Student: The target is a bacterial polyketide cyclase, or possibly one domain of it: MDAPADADPLYLIRLQREELFRHDVEFVWRWMSATDRFPTWWRWLREFESEGGGLVSGGMLRGLVVPPIPYRFRVGIHFDEVEPAQHITARLSGDLHGPADVSLVPHGTGTRLTIRWHVEMRKPSMRAAARYAKGLMVWGHDQVIDITVRRFHEVLDRAEHAALHDPSDRMG

The starting binder is a nanobody, numbered sequentially rather than by an antibody scheme: QVQLQESGGGLVQAGGSLRLSCAASGSVSDIKGWTWYRQAPGKQREWVATMPSDGKTYYASSVEGRFTLSRDNAKNTVYLQMNSLKPEDTAVYYCNLLAGDDLYWGQGTQVTVSS

Predicted starting complex, target first:
């Protein structure tokens, strides 16, 4: 994952995260692509919009992220190429700008999900804070991601439980 | 099910010191970070200092060099040592804990710095 062109390293945030889900790839993908349901479990996501079909090539998501840490940011995700249950290439825009990708591969009976992004902080207040407290800014981003992933695990677990007890309630 | 209790506030003369404490009780697990905020009358809440779980400390420029964070992990407690206090430091100080997926707030402790 290449950094944005001409970006000052001080303002760059790199994420590379690998996550193991016990659910198979098609199950993980189904819930990942249900973007209309994101506000039901992603509590810090405000003013959320899913456009152009959402998680498809050419689709888009937008929102205001208001996590329980001392900043907020507005971002868009533009999906350049979506290979269902395999790979997503995307670009973040707004307060964070730069490339991102997600890959899914089978891992035993479950799924290995890899998320990468290498983005520039574009919001003036974030850039000002990075000049003396970048470690805190990186820590905050890591916490947002960590909690979001944990919530997604819960969503998948609840969906699996509902399917086993009442198959007609799958995907609601 | 986590409760925070701040203590150590009070009235102090300019140039003096106070030590604030914030103790977490209840089902405390997966501590990710401690933060102090303050709010003076008629002003917006202001970030003061943060200690993530790795123990690094970060301070607002208005307090850096005068305030020091420390913690006692065995007691689930964070401390804010406030030295060289100024009347401008007068505020209610709030403790904040990020643990697991949730953010917990204390009820605040008053610090008053007289000239």
């Amino acid at each position: 994952m290449d950094a944005p062109a001409d970006a000052d390293p001080l303002y760059l945030i790199r994420l590379q995260r690998e996550e193991l889900f016990r659910h198979d790839v098609e199950f993980v993908w189904r819930w990942m692509s249900a973007t209309d349901r994101f506000p039901t479990w992603w509590r810090w996501l405000r003013e959320f919009e899913s456009e152009g079909g959402g998680l498809v090539s050419g689709g888009m998501l937008r929102g205001l992220v208001v996590p329980p840490i001392p900043y907020r940011f507005r971002v868009g995700i533009h999906f350049d190429e979506v290979e269902p249950a395999q790979h997503i290439t995307a670009r973040l825009s707004g307060d964070l700008h730069g490339p991102a990708d997600v890959s899914l591969v089978p891992h035993g009976t479950g799924t290995r999900l890899t998320i990468r992004w290498h983005v520039e902080m574009r919001k003036p207040s974030m850039r000002a804070a990075a000049r003396y407290a970048k470690g805190l800014m990186v820590w905050g981003h890591d916490q947002v991601i960590d909690i979001t992933v944990r919530r997604f695990h819960e969503v998948l677990d609840r969906a699996e439980h509902a399917a086993l007890h009442d198959p007609s309630d799958r995907m609601g | 099910q986590v409760q925070l209790q701040e203590s150590g506030g009070g009235l102090v003369q300019a140039g003096g010191s106070l030590r604030l404490s914030c103790a977490a009780s209840g089902s405390v697990s997966d501590i990710k970070g401690w933060t102090w905020y303050r709010q003076a009358p008629g002003k917006q809440r202001e970030w003061v200092a943060t200690m993530p779980s790795d123990g690094k400390t970060y301070y607002a420029s208005s307090v850096e060099g005068r305030f020091t964070l420390s913690r006692d992990n065995a007691k689930n407690t964070v401390y804010l040592q406030m030295n060289s206090l100024k009347p401008e430091d007068t505020a209610v100080y709030y403790c904040n804990l990020l643990a697991g997926d949730d953010l917990y707030w204390g009820q605040g402790t008053q610090v008053t710095v007289s000239s």

Where does it sit?

Tutor: Against a helical stretch of the target, roughly Tyr132 to Arg150, and neighbouring loops around Arg43 and Pro68. All structures and binding outcomes here are computed, not measured.

Student: What does L103R do? The binder's CDR3 Leu103 rests on the target's Pro68.

Tutor: It is predicted to impair binding, and no reliable pose emerges. A charged side chain probably suits that nonpolar proline ring badly.

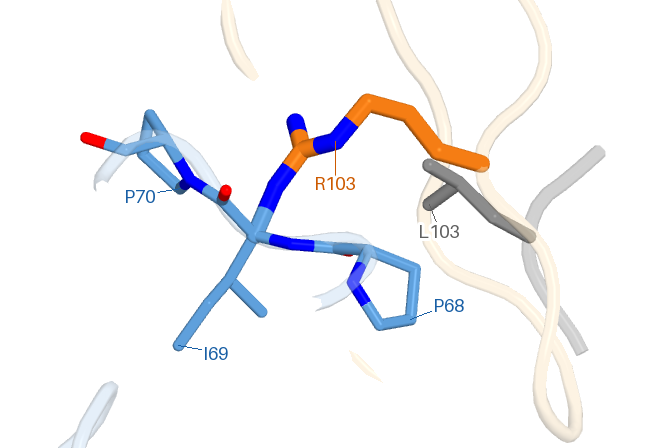
L103R beside target Pro68, Ile69 and Pro70, with the old side chain gray, the new one orange and target residues blue. Only one of the repeated predictions is pictured each time, with dashes for its possible hydrogen bonds; the text counts only contacts that most of the models share.

Student: And L98Q? Leu98, also in CDR3, touches the target's Pro68, Trp139 and Gln143.

Tutor: Predicted affinity falls, and the binder's placement becomes uncertain. Glutamine's polar amide may be a poor substitute for leucine between two rings.

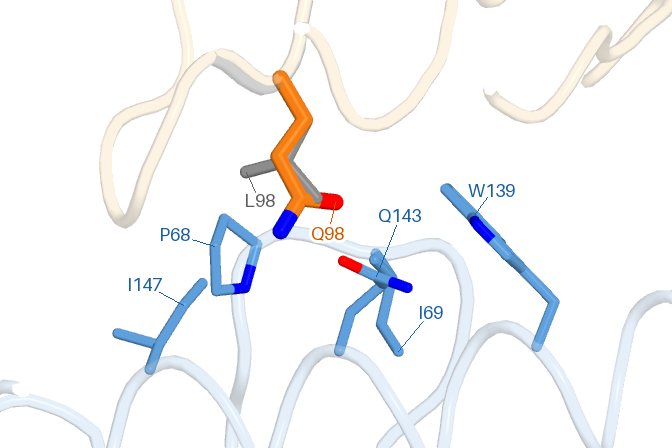
L98Q overlaid on the parent's pose, near target Pro68, Trp139 and Gln143.

Student: What about P52G+L98V? CDR2's Pro52 lies against target Trp139, as Leu98 does.

Tutor: This design scores below the parent sequence and has no dependable pose. Both side chains shrink, perhaps leaving Trp139 poorly covered, but their effects can't be separated.

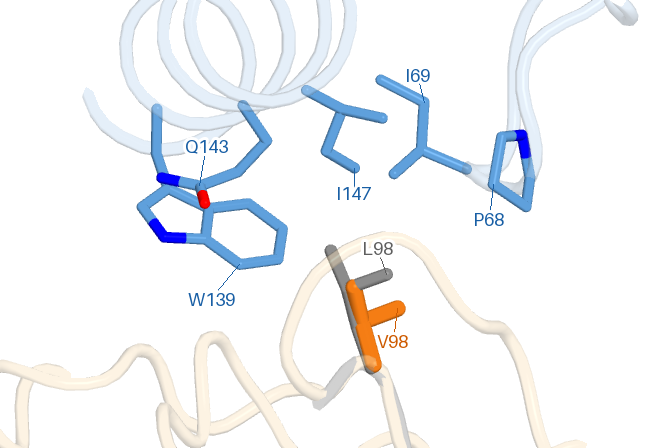
L98V overlaid on the parent's pose, near target Pro68, Trp139 and Gln143.

Student: P52Y+D101M changes that proline again, along with CDR3's Asp101, which touches target Ile147 and forms salt bridges with Arg150 and Arg151.

Tutor: Predicted binding is reduced, with no settled position on the target. Methionine cannot form salt bridges and tyrosine may crowd Trp139; either could be responsible.

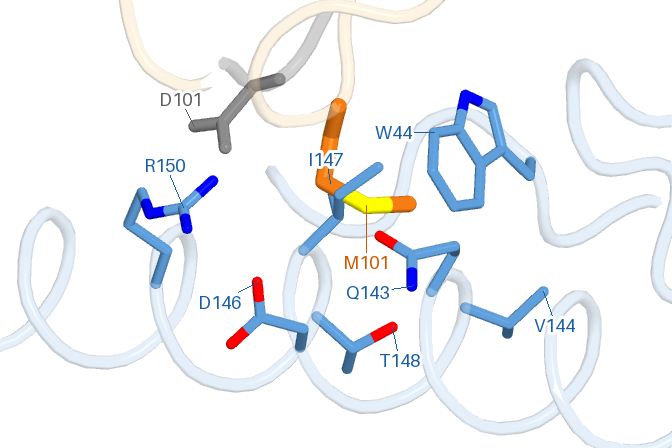
D101M overlaid on the parent's pose, near target Ile147 and Arg150.

Student: How does D101W fare alone, replacing the same arginine-paired aspartate?

Tutor: It is a poorer predicted binder, again lacking a trustworthy pose. A large ring apparently cannot make up for the lost negative charge.

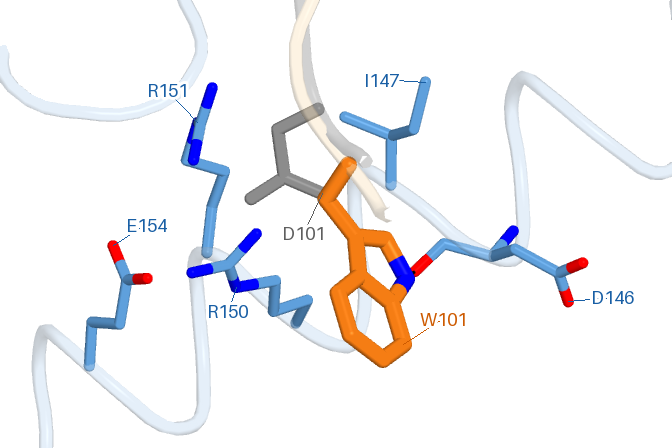
D101W beside target Ile147, Arg150 and Arg151.

Student: L98R puts a long, charged side chain where leucine meets target Pro68, Trp139 and Gln143.

Tutor: Predicted affinity falls, and the complex is no longer well defined. Arginine can stack on tryptophan, but this spot seems to prefer a nonpolar occupant.

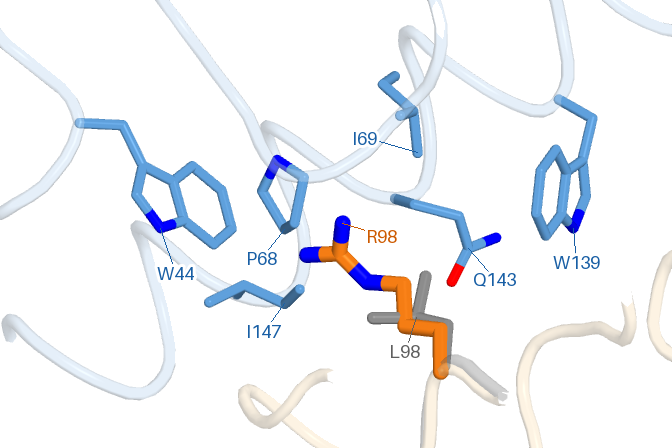
L98R overlaid on the parent's pose, near target Pro68, Trp139 and Gln143.

Student: And Y58W+G100D? CDR2's Tyr58 covers target Ala133, Gly135 and Leu136, while CDR3's Gly100 just grazes Ile147 and Arg150.

Tutor: Predicted binding is improved, so this becomes the parent sequence. Trp58 covers the same residues, and Asp100 makes no lasting contact. The binder's Asp101 gains a backbone hydrogen bond with target Arg151, while its Asp30 loses a salt bridge to Arg150. The broader ring may cover the helix better, though neither substitution is tested alone.

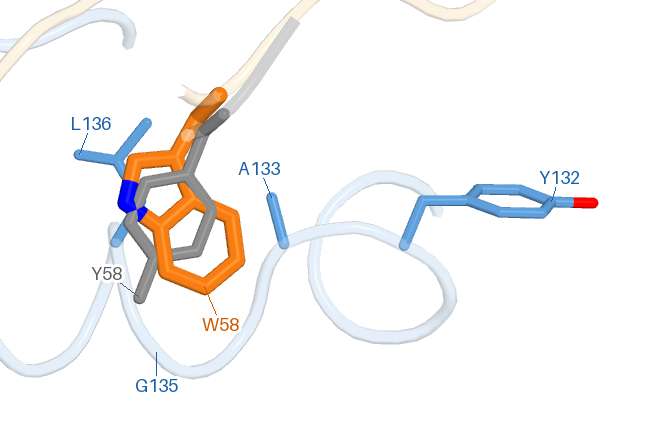
Y58W beside target Ala133, Gly135 and Leu136.

Student: What does P52I do to the position facing target Trp139?

Tutor: Predicted affinity rises sharply, and Ile52 joins the parent sequence. It still contacts Trp139, while the binder loses that new hydrogen bond and a contact between Leu98 and target Ile147. The contacts alone don't explain the gain; isoleucine may fit the indole ring more snugly, or free the backbone from proline's constraint.

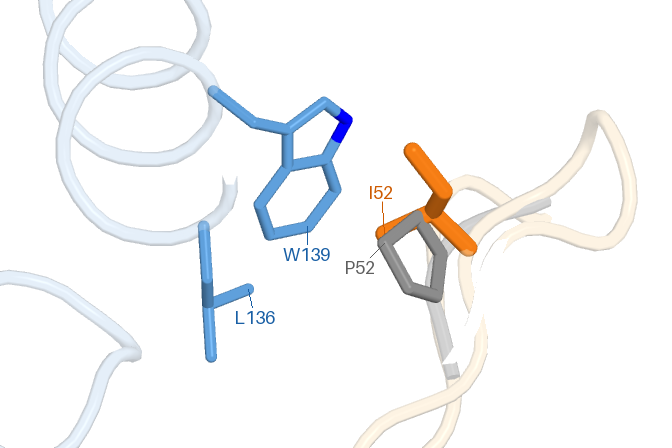
P52I beside target Leu136 and Trp139.

Student: Take G33I+W58I. CDR1's Gly33 only brushes target Trp139, and Trp58 lies over Ala133, Gly135 and Leu136.

Tutor: The pair is a much poorer predicted binder, without a credible pose. Ile33 may lack room, or Ile58 may cover too little helix; this design can't tell us which.

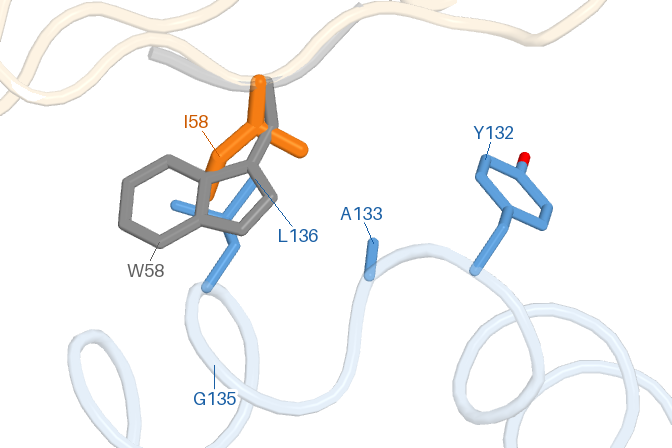
W58I overlaid on the parent's pose, near target Ala133, Gly135 and Leu136.

Student: What about D102F? Asp102 in CDR3 forms a salt bridge with the target's Arg43.

Tutor: It is predicted to impair binding severely. Phe102 finds no steady partner, so a charge pair seems to be given up for nothing.

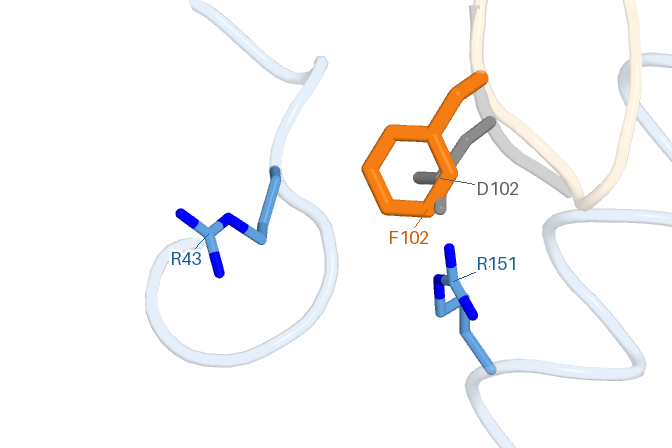
D102F with target Arg43 and Arg151.

Student: And L103P, replacing the leucine on target Pro68?

Tutor: It scores below the parent sequence. Pro103 still touches Pro68, and the binder's Asp102 even gains a salt bridge with target Arg151, so the contacts don't account for the drop. Proline may offer too little surface or distort CDR3.

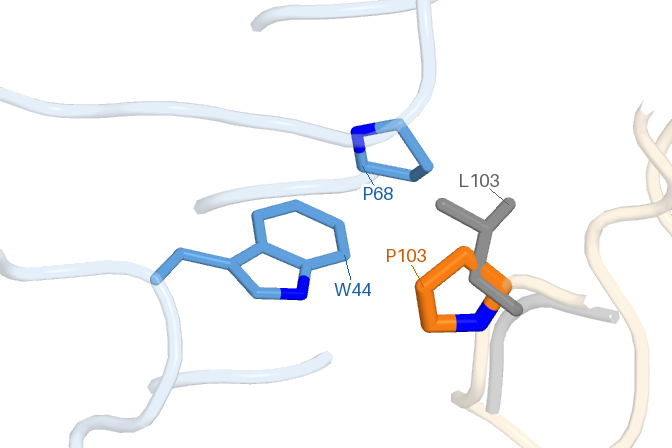
L103P beside target Trp44 and Pro68.

Student: D101E keeps the charge and adds one carbon. Asp101 now touches target Ile147 and pairs with Arg150.

Tutor: Predicted binding is greatly reduced. Glu101 still touches both, but its salt bridge moves to Arg151 and it sits near the target's like-charged Glu154. The binder's Asp30 regains its bridge to Arg150, evidently without compensating. Reach seems to matter as well as charge.

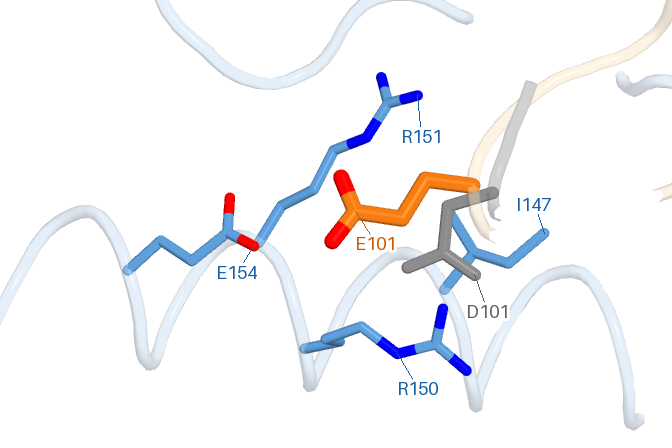
D101E among target Ile147, Arg150, Arg151 and Glu154.

Student: What happens with G33D, at the glycine that skims target Trp139?

Tutor: Predicted affinity falls steeply, and no convincing pose remains. Both designs that replace Gly33 fare badly, suggesting little room for a side chain, and burying a charge could add to the cost.

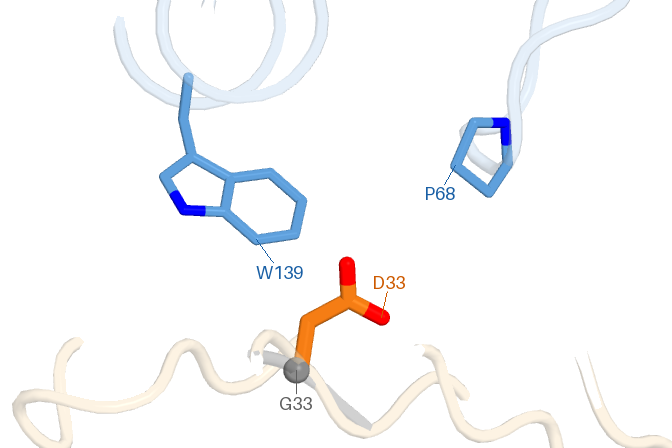
G33D overlaid on the parent's pose, near target Pro68 and Trp139.

Student: And L98T, for the leucine between target Pro68, Trp139 and Gln143?

Tutor: That design scores far below the parent sequence. Thr98 loses Trp139 and Gln143 and makes only glancing contact with the target's Pro68 to Pro70. Taken with glutamine, valine and arginine, this suggests the position needs both leucine's length and its nonpolar character.

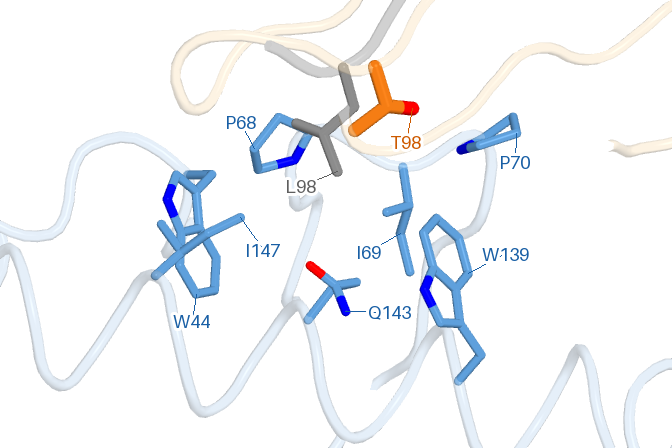
L98T amid target Pro68, Ile69, Pro70, Trp139 and Gln143.

Student: D102S puts a small polar residue in place of the aspartate paired with target Arg43.

Tutor: Predicted binding is reduced, though less than with phenylalanine. Ser102 holds no consistent contact either, which points to the salt bridge as this position's contribution.

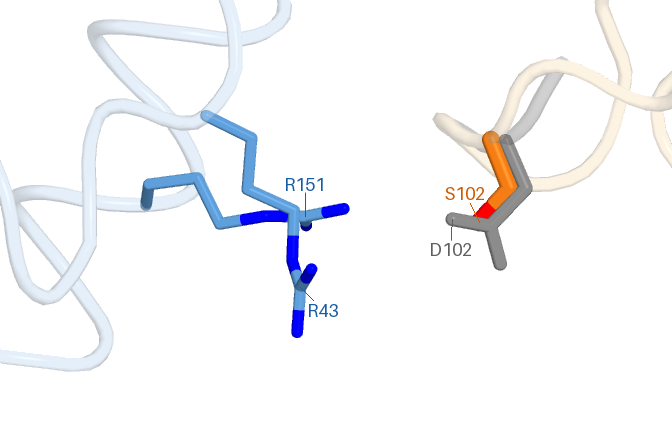
D102S with target Arg43 and Arg151.

Student: How about T50L? Thr50 in CDR2 sits against the target's Leu136.

Tutor: It is a far poorer predicted binder, and its docking is uncertain. Two leucines match chemically, but the space may be too tight for the larger side chain.

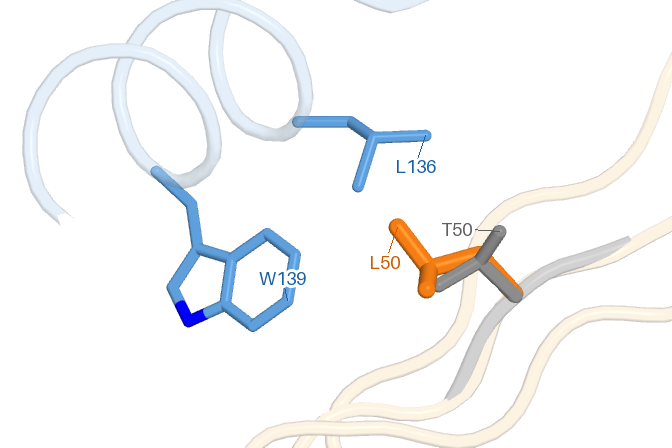
T50L overlaid on the parent's pose, near target Leu136 and Trp139.

Student: And L103F, swapping the leucine on target Pro68 for an aromatic ring?

Tutor: It is predicted to improve binding and is carried forward. Phe103 reaches the target's Trp44, Pro67, Pro68 and Ile69. The binder's framework Trp105 gains contact with Ile69 and a hydrogen bond to Pro68's backbone, while Leu98 leaves Pro68. A broad nonpolar ring probably fills this patch better than leucine, proline or arginine.

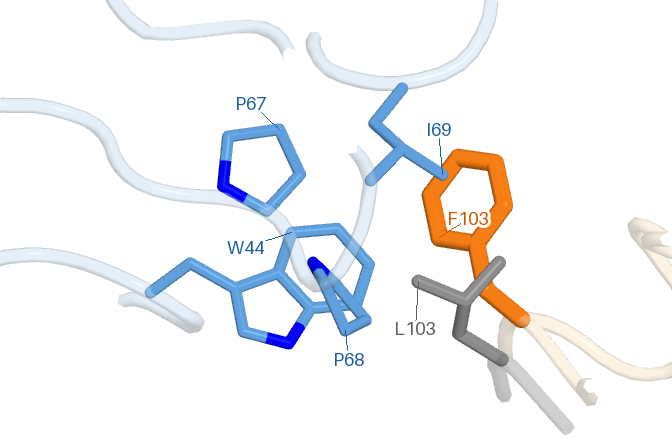
L103F among target Trp44, Pro67, Pro68 and Ile69.

Student: Which design is best overall?

Tutor: The one carrying P52I+Y58W+G100D+L103F, which scores far above the start and has a confidently modelled interface: QVQLQESGGGLVQAGGSLRLSCAASGSVSDIKGWTWYRQAPGKQREWVATMISDGKTWYASSVEGRFTLSRDNAKNTVYLQMNSLKPEDTAVYYCNLLADDDFYWGQGTQVTVSS

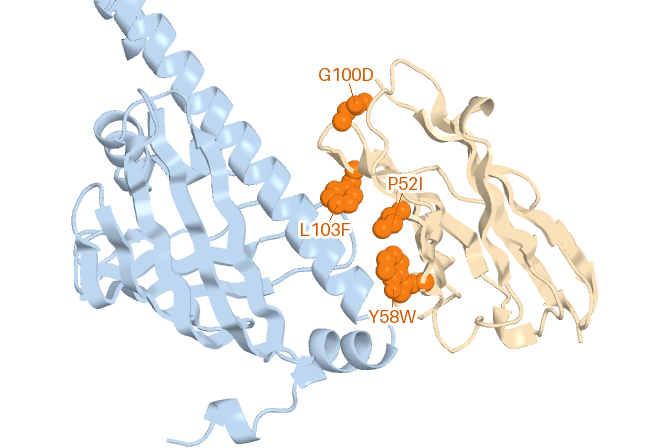
The final complex, with the target pale blue, the binder pale orange and side chains changed from the start as orange spheres.

Student: So what does this target want from a binder?

Tutor: The predictions favor closely fitted nonpolar side chains, with two well-placed acids alongside. The binder's Ile52 and Leu98 meet target Trp139, and its Phe103 and Trp105 cover the loop around Pro68. Binder Thr50 and Trp58 lie on target Leu136, although tryptophan's benefit is never separated from Asp100's. Aspartates at binder positions 101 and 102 pair with target Arg150 and Arg43.

They disfavor removing either charge or lengthening Asp101, polar or charged residues at 98, arginine or proline at 103, and enlarging Thr50 or Gly33.